Nanobody substitutions against phosphoribosyl-ATP pyrophosphatase

Target, phosphoribosyl-ATP pyrophosphatase from Planctomycetota: MPDQTARPLDALEATIRERAERPSEKSYTSRLLTGGVDAIGAKVIEEAGELVEAASEPGDAGRSHFVYEAGDLVYHTLVLLRARGVELAEVEAELAKRFGVSGITEKAKRRQAGSEQVEGEVR

Starting nanobody binder, numbered sequentially along the chain: QLQLVESGGGLVQAGGSLRLSCTASGSTLDMGWFRQGPGKEREFVAVISGRRGSTYYVDSVKGRFTISRDNAKNTLYLQMNSLKSEDTAVYYCAADESKSIDGESYWGKGTRVTVSS

Modelled complex:
Amino acid sequence: MPDQTARPLDALEATIRERAERPSEKSYTSRLLTGGVDAIGAKVIEEAGELVEAASEPGDAGRSHFVYEAGDLVYHTLVLLRARGVELAEVEAELAKRFGVSGITEKAKRRQAGSEQVEGEVR
Amino acid sequence: QLQLVESGGGLVQAGGSLRLSCTASGSTLDMGWFRQGPGKEREFVAVISGRRGSTYYVDSVKGRFTISRDNAKNTLYLQMNSLKSEDTAVYYCAADESKSIDGESYWGKGTRVTVSS
Repeated sequence: MPDQTARPLDALEATIRERAERPSEKSYTSRLLTGGVDAIGAKVIEEAGELVEAASEPGDAGRSHFVYEAGDLVYHTLVLLRARGVELAEVEAELAKRFGVSGITEKAKRRQAGSEQVEGEVR
Repeated sequence: QLQLVESGGGLVQAGGSLRLSCTASGSTLDMGWFRQGPGKEREFVAVISGRRGSTYYVDSVKGRFTISRDNAKNTLYLQMNSLKSEDTAVYYCAADESKSIDGESYWGKGTRVTVSS
């Protein structure tokens, strides 16, 4: 098993990657990956619906259920990223561009892009 | 260990119908059908969510196939109508025991469907 002292999302991504590289017929993650982008995408949509429903549930039990469903959605999103060959770090880099987190890298891109537009600017 | 037993496969003429069944030996979360045609990789057909009962299908079977389940009997069904020769495959039942990273999923041995033209 990979070192479990890493950030939970990084540890989760690493485990998903391992299951993709060494598939097992008994593994839930392997079954999801066998289903491909269409099957995983359908699951992501389902979990998003469950998260929204949980958001309306009252009390401490509703809060716990909501947190659980949020975790489920995040997990299945990471599986979808794996199916597309996308690393979590790539998503984080995209988000960082929107907040100007880059120091040298973003300054270099702005100088080069004096004559071109940055691709993929969205909300 | 969860066991899945499929039944209902057979030989059918194009345009015909078949109903597949899959009985699980215990409780499951999501259940689904996959198929493997001659010389092809196993492909997704349909899934039904264990919690909400939501269904999802591959485009090639939408409108022709219906997935359903009877939770009291731990049994999954696939109603296949308007069958085409391209539906010829071994059909596998799959069931998820848990949807965590450490969770397990299970497969049946498969049931053969042959659609003759």

Every structure and binding outcome here is a computed prediction, not a measurement.

1. Does the binder with G103R and E104R hold the target more tightly? Result: Seemingly not; its predicted grip loosens greatly, and the starting design remains the incumbent. Binder G103 makes a backbone-to-backbone hydrogen bond with target Y28, while binder E104 only grazes target K26 and Y28. The variant cannot be placed reliably. Arginine may crowd that close backbone approach, though the two substitutions are not separated.

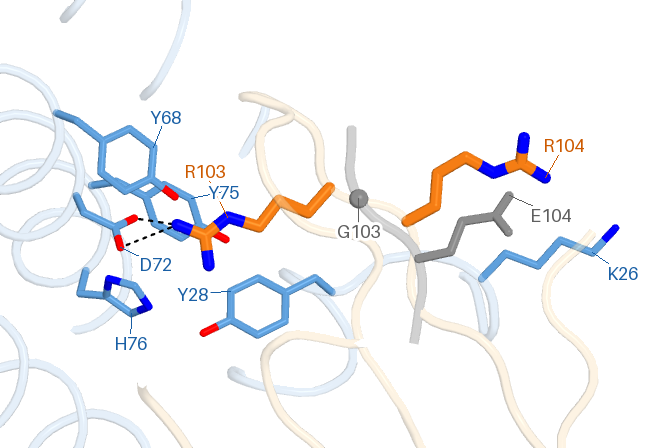
G103R and E104R near target K26, Y28 and Y75, with old side chains gray, new ones orange and target residues blue. Dashes in these pictures mark polar contacts in a single prediction; the text goes by what most predictions agree on, which may be fewer bonds.

2. What verdict would you give I101F? Result: Unfavourable; predicted binding drops sharply. Binder I101 nestles against target helix residues L12, T15 and Y75, and its backbone hydrogen-bonds to target R19. With phenylalanine, no dependable binding arrangement emerges. The ring is also hydrophobic, so its size or shape is the likelier problem.

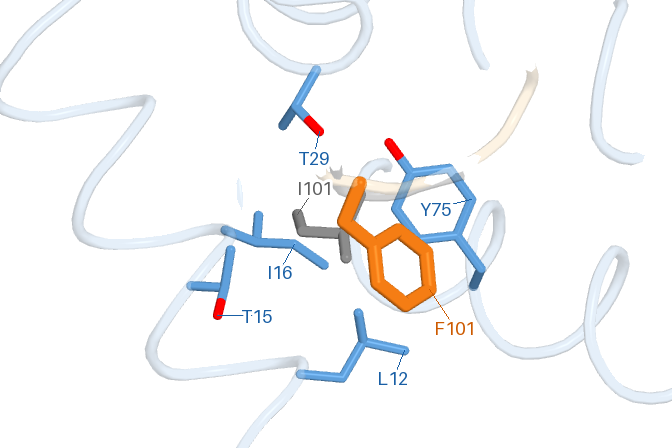
I101F among target L12, T15, I16 and Y75.

3. What do S100R and S105Y do to the strength of the complex? Result: They are predicted to weaken it severely. Binder S100 has little contact, but S105 pairs its backbone with that of target K26 and rests against target R31. The variant's position is uncertain, and either bulky replacement could keep this loop from seating.

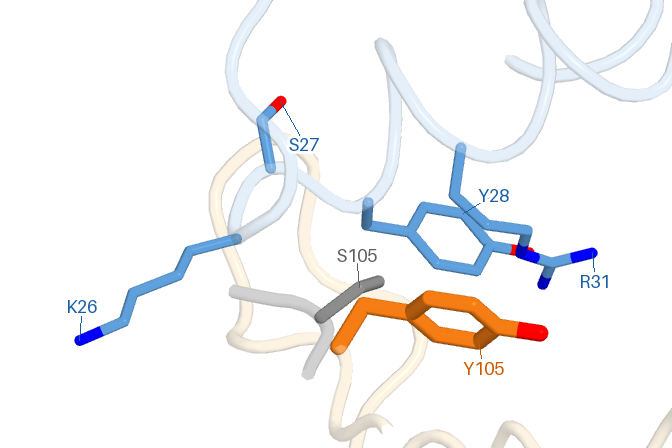
S105Y beside target K26, S27, Y28 and R31.

4. Are S54R and D96S good or bad news for binding? Result: Bad news; predicted binding falls. Binder S54 only brushes target E46, whereas binder D96 lies against target Y28 and R31 and forms a salt bridge with the latter. Serine cannot supply that charge, a plausible cause, but the substitutions come together and yield no trustworthy pose.

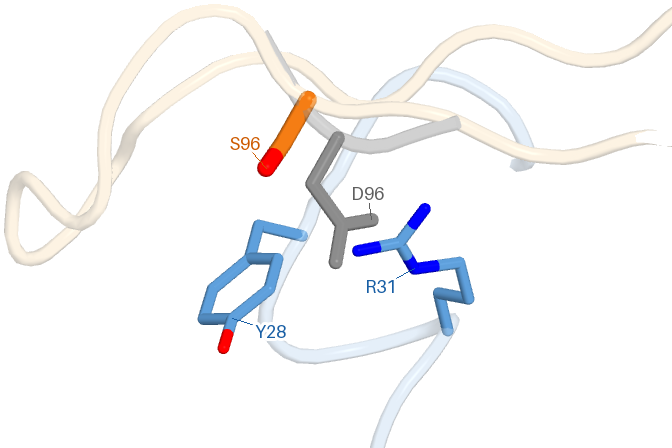
D96S with target Y28 and R31.

5. Do R52K and S105R give a tighter hold on the target? Result: Seemingly not; the modelled grip is far looser. Binder R52 leans on target E46 and E50 and pairs with E53, while binder S105 sits against target R31. The variant's contacts are unresolved. Lysine keeps the charge at 52 with less reach, and arginine at 105 may be repelled by target R31.

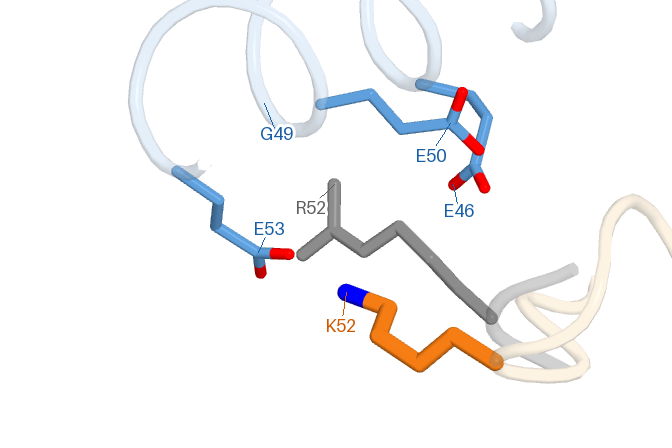
R52K laid onto the incumbent's pose, near target E46, E50 and E53.

6. What is the verdict on E104K? Result: Favourable; predicted binding goes up, and this variant becomes the incumbent. Both glutamate and lysine merely skim target K26 and Y28, and binder D96 stops packing against target R31. These contacts do not explain the gain. The charge reversal might suit the target's many acidic residues at longer range.

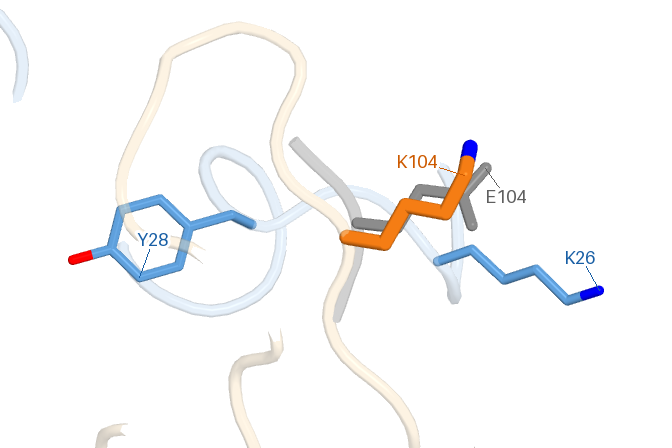
E104K next to target K26 and Y28.

7. What does D30R do to the strength of the complex? Result: It weakens the predicted complex greatly. Binder D30 forms a salt bridge with target K43 but also lies near the like charge of target E46. Arginine might seem a match for that glutamate, yet the variant finds no convincing placement. Pairing with the lysine probably matters more.

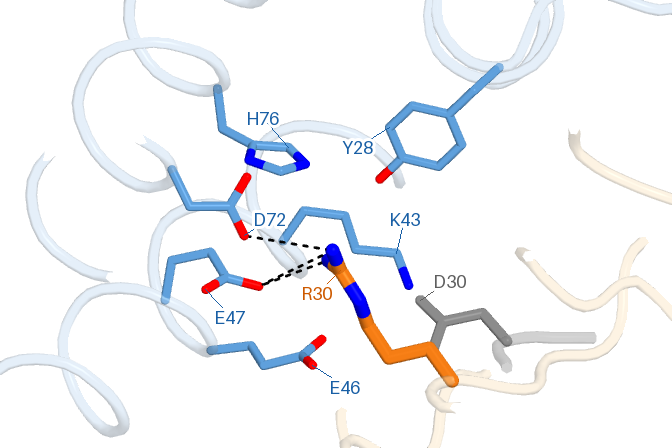
D30R with target K43, E46 and E47.

8. Is K99R good or bad news for binding? Result: Bad news; computed binding declines. In the incumbent, binder K99 forms salt bridges with target E47, E50, E69 and D72. Arginine keeps E47 and E50 and adds E46, but loses E69 and D72 and sits near the positive target K43. Binder D102 also loses its bridge to target R19. Lysine appears to fit this acidic cluster better.

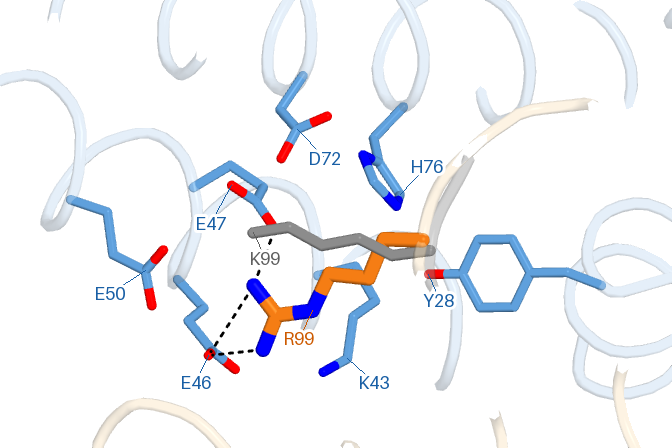
K99R amid target K43, E46, E47, E50 and D72.

9. Does the variant with Y56E and G103V hold on more tightly? Result: Seemingly not; its expected grip is much weaker. Binder Y56 rests on target D38 and A42, and binder G103 bonds to the backbone of target Y28. No reliable pose remains. Glutamate could be repelled by target D38, and branched valine could obstruct the backbone pairing.

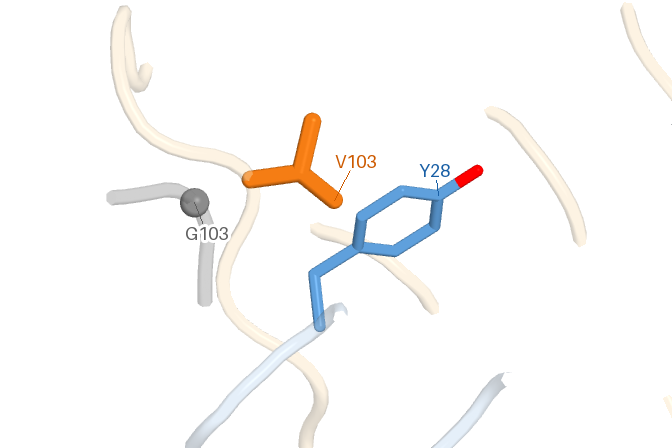
G103V laid onto the incumbent's pose, beside target Y28.

10. How would you judge Y56K for binding the target? Result: Unfavourable; predicted binding falls steeply. Lysine could in principle pair with target D38, but the variant has no well-defined position. This lone substitution suggests that the tyrosine ring's packing against target D38 and A42 is worth more than a complementary charge.

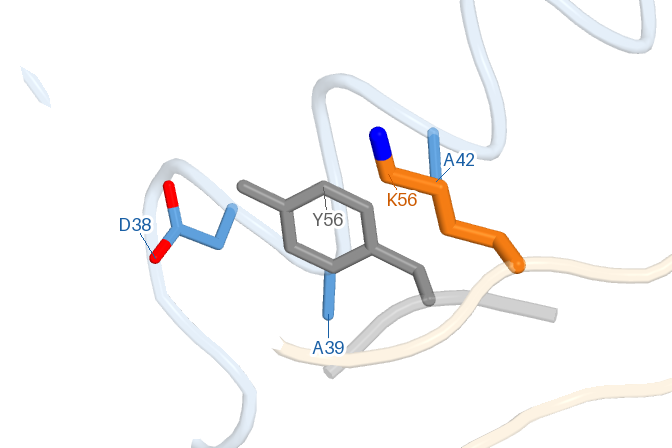
Y56K near target D38, A39 and A42.

11. How do D30W and R51K affect the strength of the complex? Result: They are predicted to weaken it greatly. Binder D30 pairs with target K43, and binder R51 with target E50 and E53. Tryptophan trades charge for bulk, while lysine lacks arginine's broad hydrogen-bonding head. Either could be responsible, and the variant's pose is too uncertain to help.

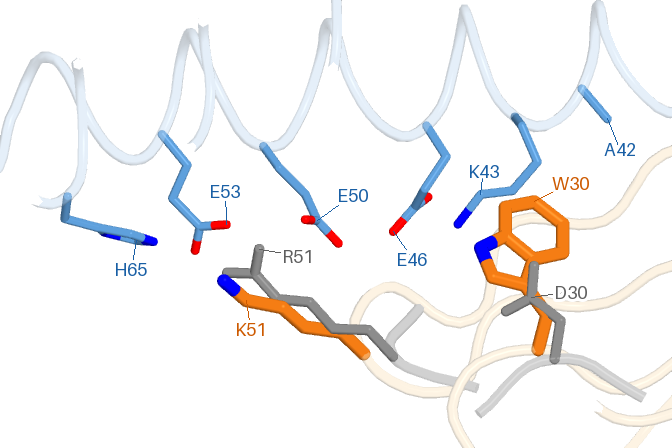
D30W and R51K with target K43, E46, E50 and E53.

12. Do S100L and S105D bring good or bad news? Result: Bad news; modelled binding is far weaker. Binder S100 lightly touches target Y28 and Y75, and binder S105 lies against target R31. Although aspartate might attract that arginine, no credible arrangement appears. Leucine may be too large, or aspartate may disturb the backbone bond to target K26.

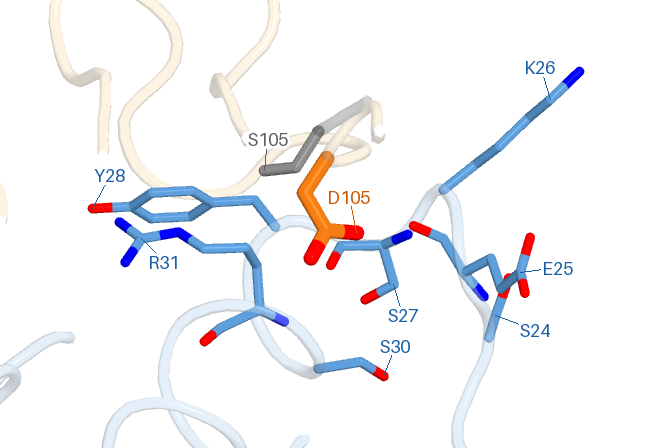
S105D laid onto the incumbent's pose, near target K26, Y28 and R31.

13. Do S100G and I101V tighten the binder's hold? Result: Seemingly yes; predicted binding improves, and both join E104K in the incumbent. Binder V101 keeps isoleucine's packing against target L12, T15 and Y75 and the backbone bond to R19. Binder G100 makes only glancing contact, while K99 loses its packing against target E47 and its bridge to E50. The contacts offer no clear explanation, though smaller residues may let the loop settle more easily.

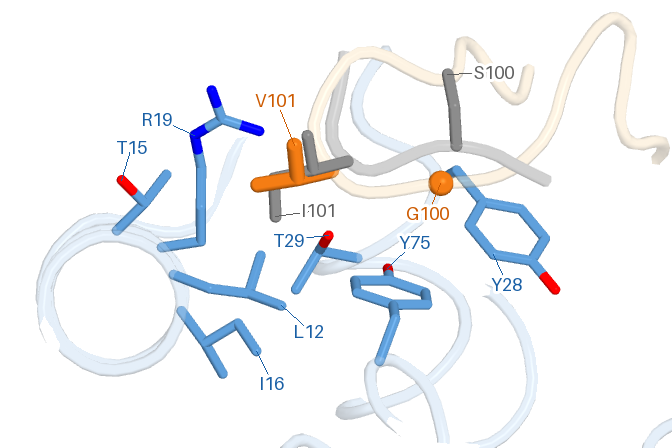
S100G and I101V among target L12, T15, R19, Y28 and Y75.

14. What verdict do S54K and V101I earn? Result: Neutral; predicted binding is about level, so the incumbent keeps S54 and V101. Neither residue at binder position 54 touches the target consistently, and isoleucine makes the same contacts as valine. This hints that S100G drives the previous gain, although the two substitutions here could offset each other.

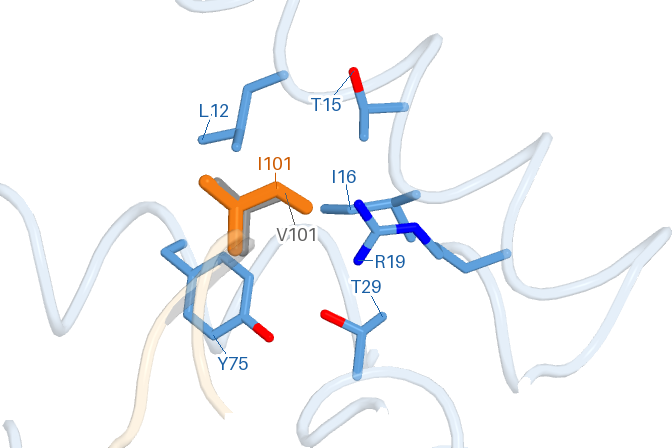
V101I with target L12, T15, R19 and Y75.

15. What does S49N do to the strength of the complex? Result: It weakens the modelled complex. Asparagine retains serine's hydrogen bond to target E46 and adds packing there, while binder R52 gains a salt bridge and S54 a hydrogen bond to the same glutamate. These seemingly helpful changes leave the loss unexplained, so extra contacts need not mean a better design.

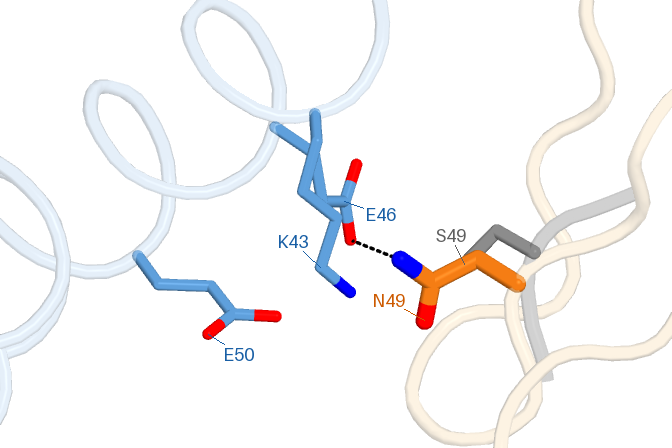
S49N beside target K43, E46 and E50.

16. Is R52M good or bad news for the binder? Result: Bad news; predicted binding goes down. Binder R52 forms a salt bridge with target E53, whereas methionine makes no lasting contact. Binder K99 regains its bridge to target E50, apparently without making up the difference. A long side chain seems insufficient here without the charge.

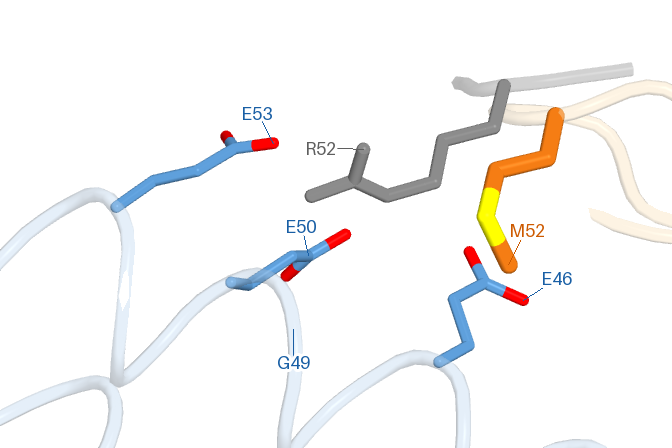
R52M near target E46, E50 and E53.

17. Does the variant with R51N and G103N grip more tightly? Result: Seemingly not; its computed grip loosens drastically. Binder R51 lies against target E50 in a salt bridge, and binder G103 meets the backbone of target Y28. The variant cannot be positioned with confidence. Lost charge at 51, added bulk at 103, or both may be the cause.

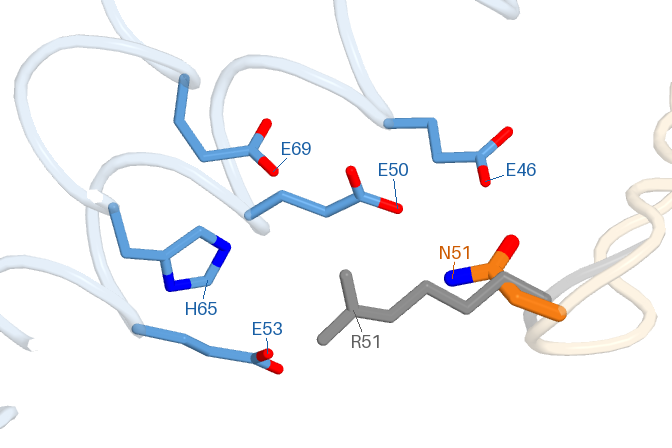
R51N laid onto the incumbent's pose, near target E46, E50 and E53.

The best design overall comes from trial 13 and carries S100G, I101V and E104K. Its predicted binding is far better than that of the start, and its interface is modelled with moderate confidence.

Final binder: QLQLVESGGGLVQAGGSLRLSCTASGSTLDMGWFRQGPGKEREFVAVISGRRGSTYYVDSVKGRFTISRDNAKNTLYLQMNSLKSEDTAVYYCAADESKGVDGKSYWGKGTRVTVSS

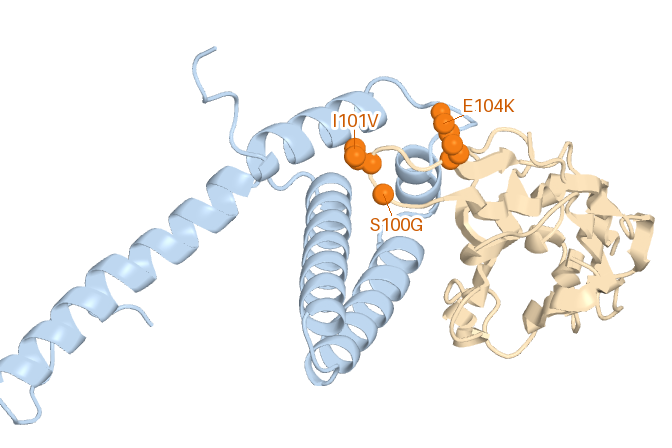
The whole final complex, with the target pale blue, the binder pale orange and the S100G, I101V and E104K sites as orange spheres.

What does this target want from a binder? The predictions favour a closely fitting loop with valine or isoleucine at binder position 101, against target L12, T15 and Y75. Small residues appear to suit binder 103 and 105, whose backbones pair with target Y28 and K26. Lysine is preferred to glutamate at binder 104, and glycine may help at 100, although neither makes much contact.

Along the target's helices, the predictions favour matched charges: binder D30 with target K43, binder D96 with target R31, binder R51 and R52 with target E50 and E53, and binder K99 with target E47 and D72. Binder Y56 supplies aromatic packing against target A42. Binder F34, F44 and W107 also pack against the target, but no trial varies them.

The predictions argue against phenylalanine at binder 101, arginine at 30 or 99, lysine at 56, methionine at 52 and asparagine at 49. Larger side chains at 100, 103 and 105 also look risky, as does replacing R51 or D96, though that evidence comes only from paired substitutions.